Refining a three-helix minibinder against a Chitinilyticum DUF2520 protein

The target is a DUF2520 domain-containing protein from Chitinilyticum, possibly a single domain of the full protein. Its site is a broad, largely hydrophobic surface of helices and loops, with polar side chains and exposed backbone offering hydrogen bonds.

Target sequence: MARPALLVICQPDIGALLTRRWENRPPDAQWQLCSPEQLPGQQADALLLVQQPLAMALAMAATCQLPCADVALLPNPAAAEYGFMLAAGGQPAALDLFAPLLDTLAPLPQGWLHSGPIASASFCGELVLRLGSNGLAPLLAGLSQQFQAQPLGSPTDQQQLLLALQQFMGTQLDSLRSLRMLAEHYLQQTGDGMQPFVPHHHQTRQFGLYAESASQSPAAQLARLLLAILPAGQ

Starting binder, 73 residues: NIELLRGLFTLIALLAHIAAYNKASKNPKLIKEAFRTVSRKTKPISRVVANPKSEEELEKAIIELIKILLEII

The two are predicted to dock like this:
Amino acid sequence: MARPALLVICQPDIGALLTRRWENRPPDAQWQLCSPEQLPGQQADALLLVQQPLAMALAMAATCQLPCADVALLPNPAAAEYGFMLAAGGQPAALDLFAPLLDTLAPLPQGWLHSGPIASASFCGELVLRLGSNGLAPLLAGLSQQFQAQPLGSPTDQQQLLLALQQFMGTQLDSLRSLRMLAEHYLQQTGDGMQPFVPHHHQTRQFGLYAESASQSPAAQLARLLLAILPAGQ
Amino acid sequence: NIELLRGLFTLIALLAHIAAYNKASKNPKLIKEAFRTVSRKTKPISRVVANPKSEEELEKAIIELIKILLEII
């Protein structure tokens, strides 16, 4: 009953952040870091792709014969002390293999989002990056101003809520065009949303998200929202 | 359109957790409590989102989540 050998694939700067987190919080797992360039020639029982572009996560999903998952995190040097905000994509059984790693990276055990299938976390990470790459604070301030300007108790229909979101998103004009393309590409390449989503068992405890009642993953819900509120290609 | 409103709920819930994380990162020992607080406040709302009686009930749930987000920021 040897423990599976887990290979954690990330760029060296991300690997340094993970190592700092794990120095005092060693995961109860057999794991090794490697860069994407070192991956050929490595032997492992399962692969975890950390903080890589969506294109790389999609390529792994298409070709990987091992249990695999992808992770997106907010890279913050101080997160070695207090944990990373993170999401993970993959089948529940694959995520069970990586749970000892994910639990120690998160601020709390099980404090990570199961976003959908492989590549779903990389999609969510790209979305967050494109929505507020130079400051989540300006994004959140813009949301606050937009919704404070409209009486929240007055809008009673879906159209008013979606129009408010569209207006806020319009302040990100160049990002919006690329976000729609990203959402289309993600759904097309993964087929996410075509089958019922089976959330990892921790999900409702930490995020209050509704995978247990919905047929769609968080990533699919976000992608489909973007397709609905952003204009079709011109 | 219930599925689009669920997507909106998911976006706002994600933003609320990110906002709580960013605010708490200035005092790292509070990060665990910030995540717990957001989770505790969103769970009753998420049960409505999981099985809404109407689109109006779901819209009200999203408005409640937006209020939680605004309190964080």
């Amino acid at each position: 009953m040897a423990r599976p050998a887990l290979l954690v694939i990330c760029q060296p700067d991300i690997g340094a952040l993970l190592t700092r987190r794990w120095e005092n919080r060693p995961p109860d797992a057999q794991w090794q870091l490697c860069s994407p360039e070192q991956l050929p020639g490595q032997q492992a029982d399962a692969l975890l792709l950390v903080q890589q572009p969506l294109a790389m996560a999609l390529a792994m999903a298409a070709t990987c014969q091992l249990p695999c998952a992808d992770v997106a995190l907010l890279p913050n040097p101080a997160a070695a002390e207090y944990g990373f905000m993170l999401a993970a994509g993959g089948q529940p059984a694959a995520l069970d293999l990586f749970a000892p790693l994910l639990d120690t990276l998160a601020p709390l055990p099980q404090g990570w989002l199961h976003s959908g299938p492989i590549a779903s976390a990389s999609f969510c990470g790209e979305l967050v990056l494109r929505l507020g790459s130079n400051g989540l604070a300006p994004l959140l301030a813009g949301l606050s101003q937009q919704f404070q300007a409209q009486p929240l108790g007055s809008p009673t229909d879906q159209q008013q809520l979606l129009l408010a979101l569209q207006q806020f998103m319009g302040t990100q004009l160049d990002s919006l065009r690329s976000l729609r393309m990203l959402a289309e590409h993600y759904l097309q390449q993964t087929g996410d949303g075509m089958q019922p989503f089976v959330p990892h068992h921790h999900q409702t405890r930490q995020f209050g998200l509704y995978a247990e009642s919905a047929s769609q993953s968080p990533a699919a819900q976000l992608a489909r929202l973007l397709l609905a509120i952003l204009p079709a290609g011109q | 359109n219930i599925e689009l409103l669920r997507g909106l709920f998911t976006l706002i819930a994600l933003l609320a957790h990110i906002a709580a994380y960013n605010k708490a990162s200035k005092n790292p020992k509070l990060i665990k409590e910030a995540f717990r607080t957001v989770s505790r406040k969103t769970k009753p709302i998420s049960r409505v989102v999981a099985n809404p009686k109407s689109e109006e009930e779901l819209e009200k749930a999203i408005i409640e989540l937006i209020k939680i987000l605004l309190e964080i920021i």

The structures are computed, and the effect of each swap is inferred from the predicted interface, with nothing measured. Below, residues up to 73 belong to the binder and all higher ones to the target. The starting binder is the first running best.

1. Arg6 to Asn and Leu11 to Ile, both in helix 1, give a binder predicted to be far looser than the running best. Arg6 only grazes target Gln221, whereas Leu11 rests on Leu222 and Leu225. The variant has no reliable pose, so its contacts cannot be read. Both new residues favor helices less than the old ones, which may contribute.

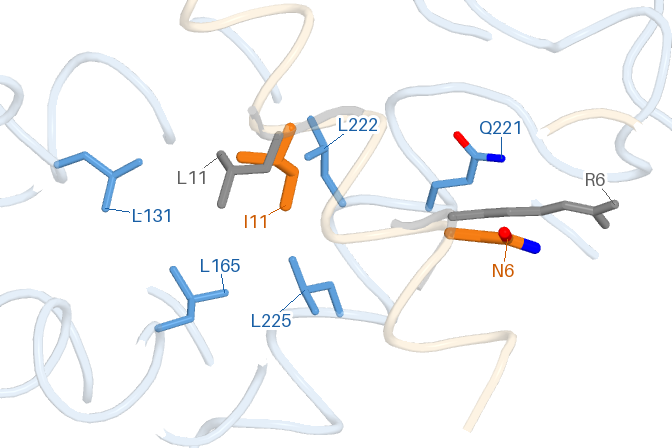
Leu11 to Ile and Arg6 to Asn, overlaid on the earlier pose near target Gln221, Leu222 and Leu225, with old side chains gray, new ones orange and target residues blue. Each close-up shows one of several predicted models, with close polar atoms joined by dashes; some don't hold up in repeat predictions, and the text doesn't count them.

2. The predicted effect of Gly7 to Gln with Ala13 to Val is an improvement in binding. Both helix 1 positions start out scarcely reaching the target. Now Gln7 lies against target Gln221 and Leu225, and Val13 against Leu209. The larger side chains plausibly fill unused space, and replacing glycine should steady the helix, though the credit cannot be divided. This design becomes the running best.

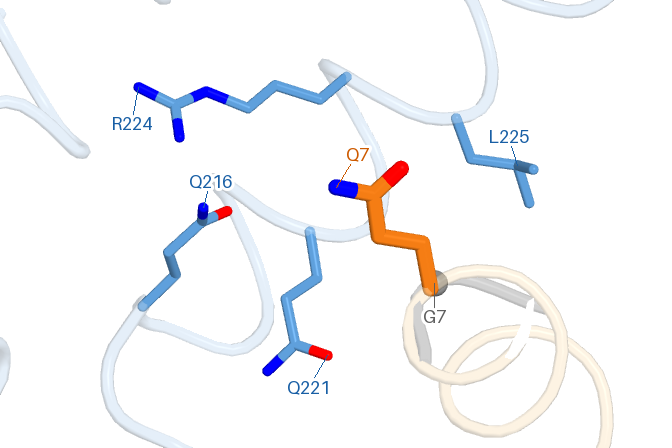
Gly7 to Gln, with target Gln216, Gln221, Arg224 and Leu225.

3. For Phe9 to Glu with Glu59 to Leu, the predicted binding outlook is neutral. Glu9 in helix 1 keeps little of the ring's contact with target Leu209. In helix 3, Leu59 gives up a hydrogen bond to the Gln158 backbone but lies against Asp157 and Gln158. Either these contacts matter little or the changes offset each other. Neither swap is kept.

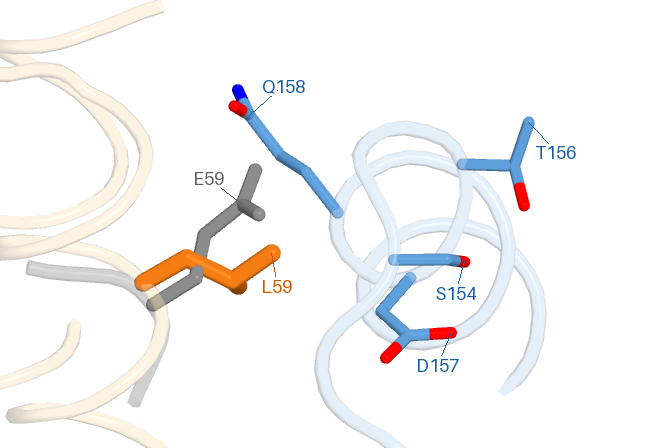
Glu59 to Leu, with target Ser154, Thr156, Asp157 and Gln158.

4. Phe9 to Leu, Ser39 to Ala and Leu70 to Phe together come out with poorer predicted binding. Leu9 loses target Leu209, and Phe70 in helix 3 loses Ser144. In helix 2, Ala39 still touches Gln206 but lacks the hydroxyl that bonded to its backbone. Binder His17 gains hydrogen bonds to Gln206, apparently without making up for these losses.

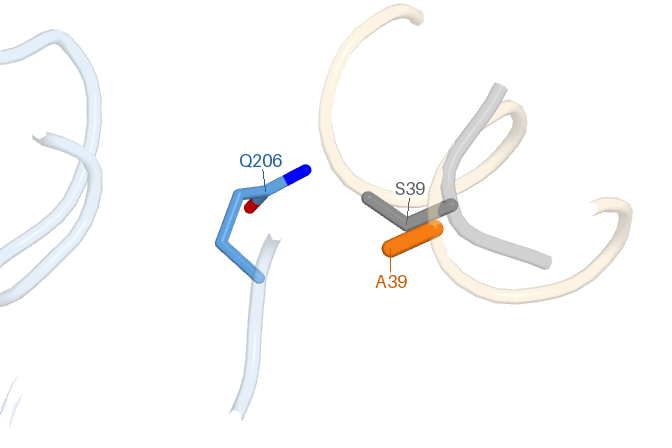
Ser39 to Ala, with target Gln206.

5. The binder bearing Tyr21 to Phe and Glu59 to Lys is expected to engage the target less tightly than the running best. Tyr21, late in helix 1, sits against target Leu74, Phe84 and Met85 and hydrogen-bonds to the Gly83 backbone. Phe21 keeps Phe84 and Met85 and trades Leu74 for Asn76, but has no hydroxyl for that bond. Lys59 stays by Asp157 and loses the bond to Gln158. Either missing bond could contribute.

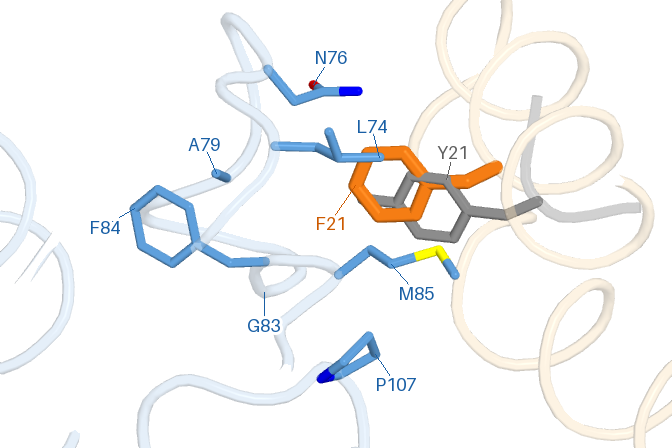
Tyr21 to Phe, with target Leu74, Asn76, Gly83, Phe84 and Met85.

6. With Glu3 to Lys, Leu4 to Phe and Ala50 to Glu, predicted affinity falls sharply. Early in helix 1, Lys3 loses a marginal contact with target Gln216, while Phe4 adds Leu225 and Ile229 to the existing Leu162. In helix 2, Ala50 only brushes the target, but Glu50 meets Tyr210 and Ala211 and hydrogen-bonds to Ser213. Binder Leu14 loses Leu113 and Ser46 loses Tyr210, yet the contacts hardly explain so large a drop.

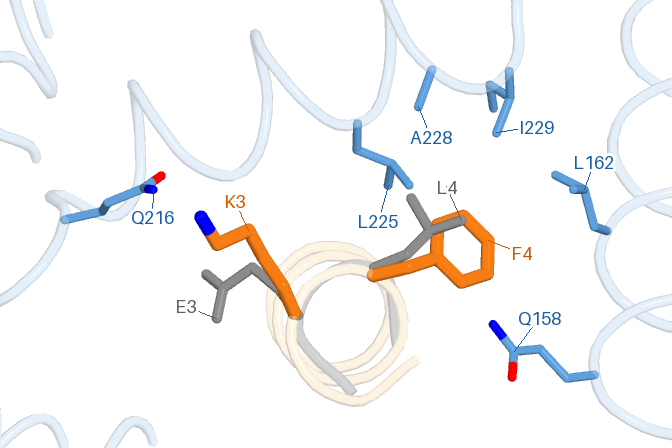
Leu4 to Phe and Glu3 to Lys, with target Leu162, Gln216, Leu225 and Ile229.

7. Ile31 to Leu and Val49 to Asn, both in helix 2, leave the binder likely much looser than the running best. Ile31 fits against target Tyr82 and Pro107, while Val49 has no consistent contact. No trustworthy pose emerges for the variant. Leucine's different branching may fit less well, or asparagine may unsettle the binder's own fold.

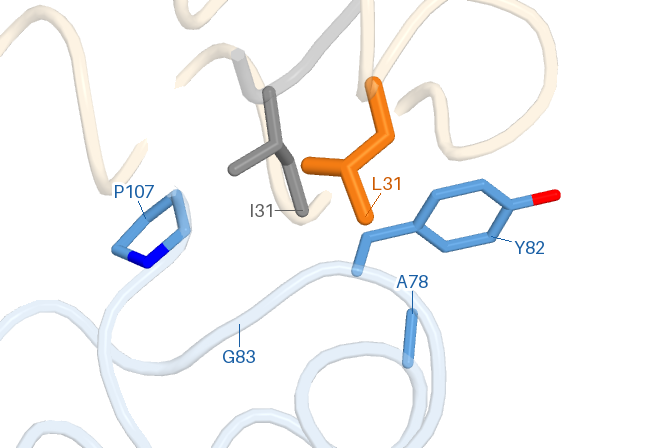
Ile31 to Leu, overlaid on the earlier pose beside target Ala78, Tyr82, Gly83 and Pro107.

8. The computed effect of Asn1 to Asp, Gln7 to Phe and Leu15 to Met is a large reduction in binding. Asp1 loses the N-terminal hydrogen bond to target Gln158. Phe7 leaves Gln221 for a hydrophobic cluster including Leu127, Leu131 and Met169, and Met15 in helix 1 trades Leu136 for Gly132, Ala137 and Leu140. The whole binder shifts, and Thr10 loses its hydrogen bond to Gln221. The new packing seems to come at the expense of the original fit.

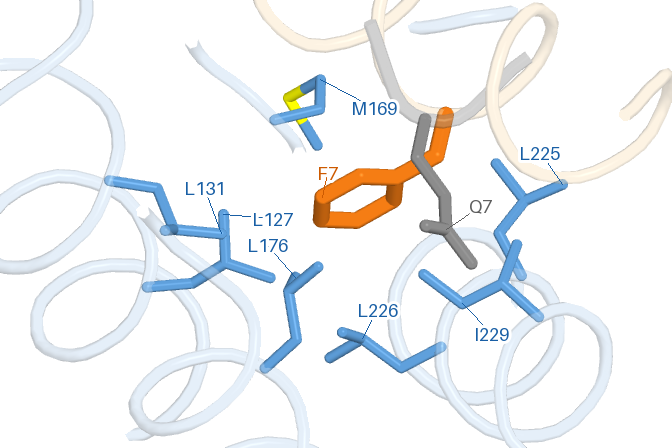
Gln7 to Phe, with the old binder overlaid on the new pose near target Leu127, Leu131, Met169 and Leu225.

9. For Leu8 to Met with Phe9 to Ile, the predicted outlook is strongly negative. In helix 1, position 8 moves from target Leu161 and Leu225 to Leu162 and Leu165, and Ile9 loses Leu209. The pose shifts, and binder Phe35 parts from Leu108 and Phe207. Since design 3 tolerates a weakened Leu209 contact, the displacement seems a likelier cause than that loss alone.

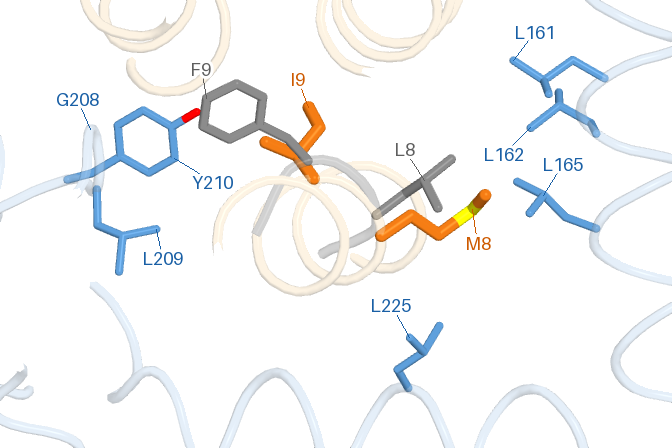
Leu8 to Met and Phe9 to Ile, with target Leu161, Leu162, Leu165, Leu209 and Leu225.

10. The verdict on Leu14 to Ile with Ile66 to Ser is poorer predicted binding. Midway along helix 1, Ile14 keeps target Leu113 but exchanges Phe207 for Leu222. In helix 3, Ser66 still touches Phe147, although a small polar side chain offers an aromatic ring little hydrophobic surface. Either change could weaken the packing.

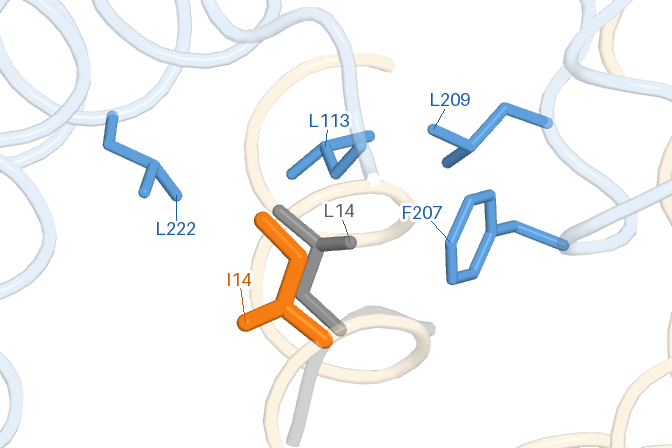
Leu14 to Ile, with target Leu113, Phe207, Leu209 and Leu222.

11. The binder bearing Leu4 to Val and Tyr21 to Trp is predicted to hold the target far less tightly than the running best. It cannot be placed with confidence. Valine may be too short to reach target Leu162 as Leu4 does. Tryptophan is bulkier than tyrosine and lacks its hydroxyl, so it may not suit the niche beside Gly83, Phe84 and Met85.

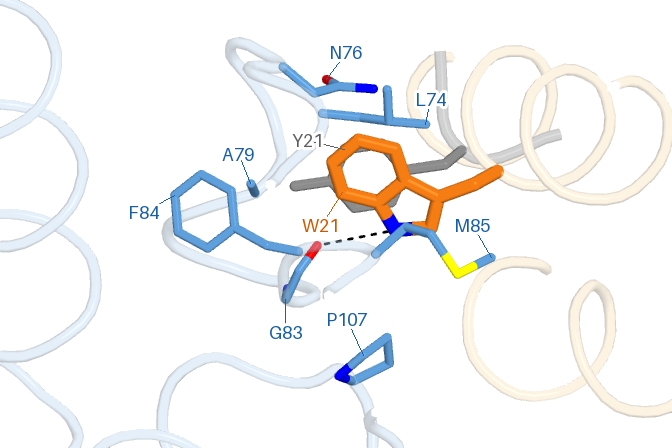
Tyr21 to Trp, with target Leu74, Asn76, Gly83, Phe84 and Met85.

12. With Ile66 to Leu and Ile73 to Leu, predicted affinity holds steady. Leu66 keeps target Phe147 and adds Leu161, and the C-terminal Leu73 stays on Leu140. These positions appear to accept either branching of a medium-sized aliphatic side chain. The running best is unchanged.

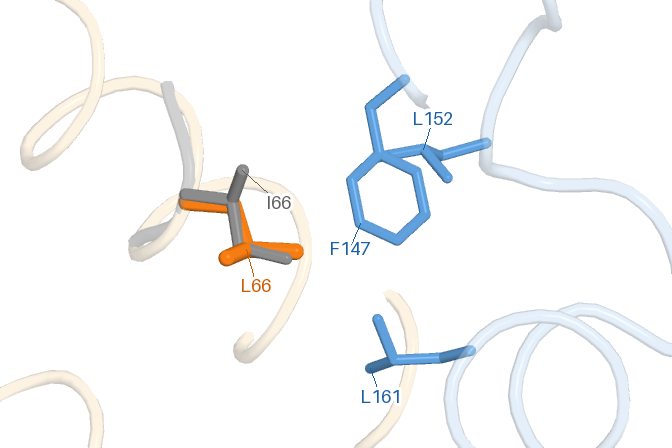
Ile66 to Leu, with target Phe147, Leu152 and Leu161.

13. Tyr21 to Leu, Ala50 to Asn and Lys67 to Leu make a binder expected to be far looser than the running best. There is no dependable pose to inspect. The swaps remove Tyr21's ring and hydroxyl, alter a marginal contact near target Tyr210, and replace the helix 3 lysine lying against Leu152. Phe, Trp and Leu at position 21 all appear in losing designs, which suggests a preference for tyrosine, though none is tested alone.

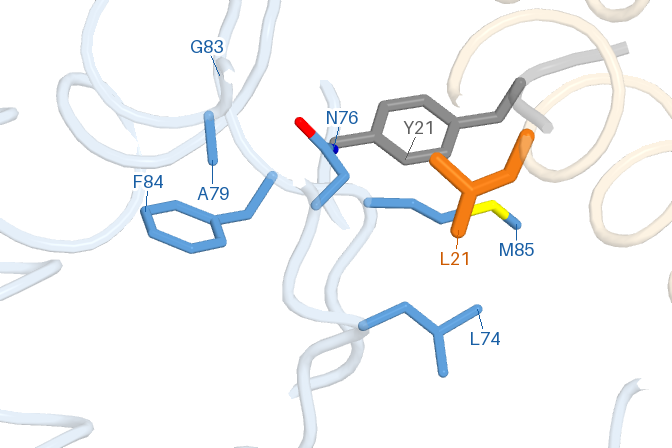
Tyr21 to Leu, with target Leu74, Asn76, Gly83, Phe84 and Met85.

14. The modelled effect of Asn22 to Tyr, Phe35 to Leu and Glu59 to Lys is improved binding. Asn22 hardly reaches target Leu74, but Tyr22 covers Leu74 and Pro75 and hydrogen-bonds to the Pro75 backbone. Neighboring Tyr21 gains bonds to Asn76 and the Met85 backbone. In helix 2, Leu35 trades Leu108, Gly111, Gln206 and Phe207 for Met85 and Pro107. Lys59 moves from Asp157 and Gln158 to bond with the Thr156 backbone. Lys59 also appears in the weaker design 5, so the tyrosine pair is a more appealing explanation, though unproven. All three swaps enter the running best.

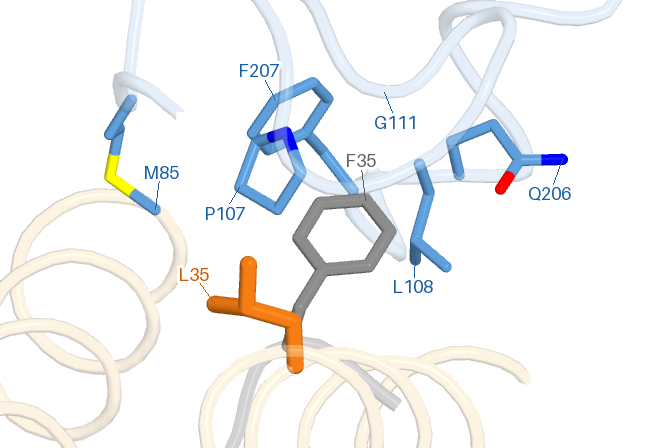
Phe35 to Leu, with target Met85, Pro107, Leu108, Gly111, Gln206 and Phe207.

15. For Asn1 to Tyr, Gln7 to Tyr and Ile66 to Phe, the computed outlook is strongly negative. Tyr1 touches target Gln158 and Leu161 but loses the hydrogen bond to Gln158. Tyr7 keeps glutamine's partners and adds a bond to Gln216, and Phe66 spreads from Phe147 onto Leu143 and Ser144. Elsewhere, binder Ser25 loses its bond to Asn76 and Leu70 loses Ser144. The rings may be too bulky, but the contacts do not clearly account for the drop.

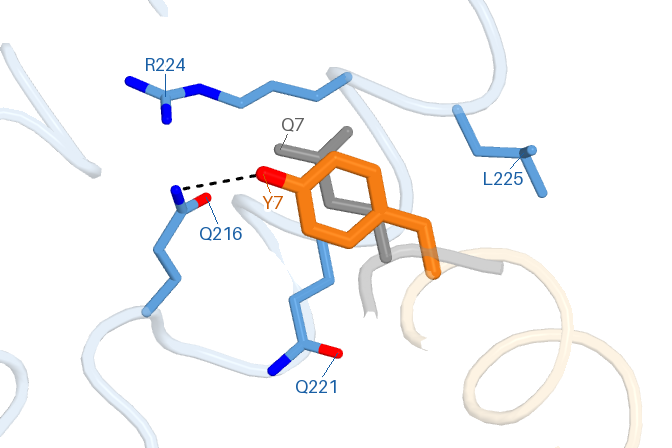
Gln7 to Tyr, with target Gln216, Gln221, Arg224 and Leu225.

16. Leu35 to Tyr and Ser46 to Gly, both in helix 2, come out with better predicted binding. Tyr35 keeps leucine's target Met85 and Pro107 and recovers phenylalanine's Leu108, Gly111, Gln206 and Phe207. It also hydrogen-bonds to the Gly111 backbone and, through its own backbone, to Gln206. Gly46 gives up serine's bond to the Gly208 backbone and its contact with Leu209. Tyrosine bridging these target segments is the likelier source of the gain, although glycine may help the helix settle. This becomes the running best.

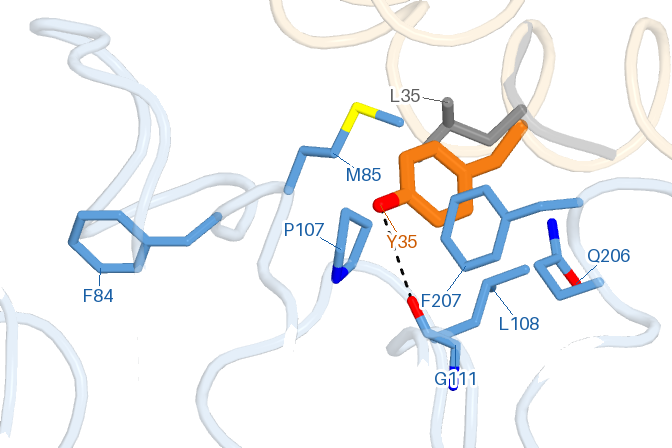
Leu35 to Tyr, with target Met85, Pro107, Leu108, Gly111, Gln206 and Phe207.

17. The binder bearing His17 to Gln and Tyr22 to His is predicted to engage the target much less tightly than the running best. In helix 1, Gln17 keeps target Phe207 and adds Met85 but loses the bond to the Gln206 backbone. The smaller His22 loses Pro75 and only skims Leu74 and Ser133. Tyr21 also drops its bonds to Asn76 and Met85, which arrived with Tyr22, suggesting that the two tyrosines work together.

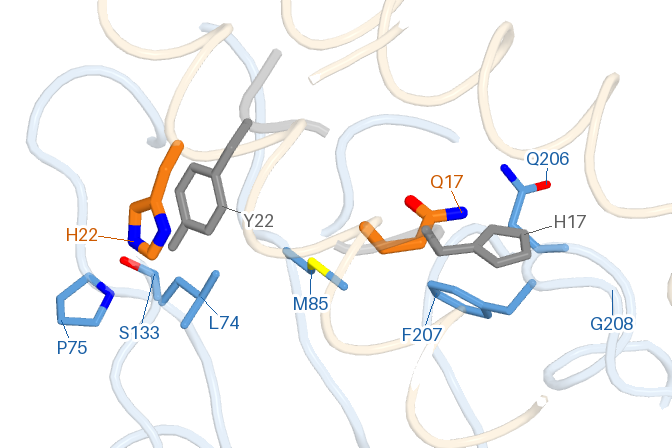
His17 to Gln and Tyr22 to His, with target Leu74, Pro75, Met85, Gln206 and Phe207.

The best overall is design 16, which has a confidently modelled interface and is predicted to bind far better than the start. It carries Gly7 to Gln, Ala13 to Val, Asn22 to Tyr, Phe35 to Tyr, Ser46 to Gly and Glu59 to Lys.

Final binder: NIELLRQLFTLIVLLAHIAAYYKASKNPKLIKEAYRTVSRKTKPIGRVVANPKSEEELKKAIIELIKILLEII

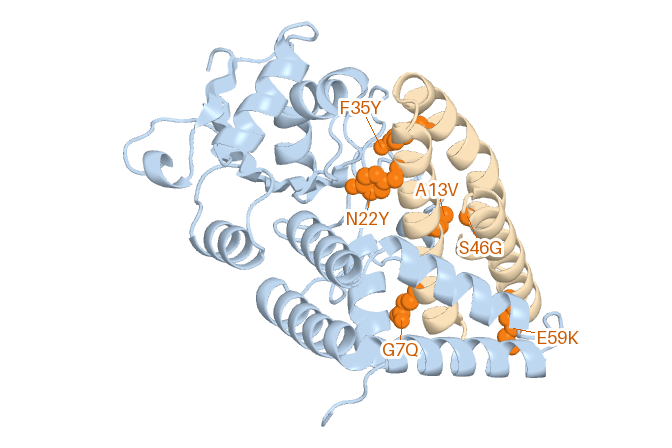
The final complex, with the target pale blue, the binder pale orange and side chains that differ from the start as orange spheres.

Every design changes several residues, so the preferences at single positions remain inferences. The predictions favor a hydrophobic face on helix 1: leucines at 4, 8, 11 and 14 against target Leu162, Leu165, Leu222, Leu225 and Leu113, with Val13 on Leu209 and Gln7 and Thr10 meeting Gln221. They also favor rings that both pack and hydrogen-bond to target backbone: His17 at Gln206, Tyr21 at Gly83 and Met85, Tyr22 at Pro75, and Tyr35 at Gly111. Binder Ile31 and Ser39 support helix 2, and medium-sized aliphatic residues suit 66, 70 and 73, facing target Phe147, Ser144 and Leu140.

The predictions argue against replacing Tyr21 or Tyr22, putting aromatic bulk at 4, 7, 66 or 70, and making position 66 small and polar. Even conservative swaps in helix 1's hydrophobic face call for caution. Extra contacts alone are a poor guide, and the favored designs add theirs while preserving the pose and most of the hydrogen bonds to the target's loops.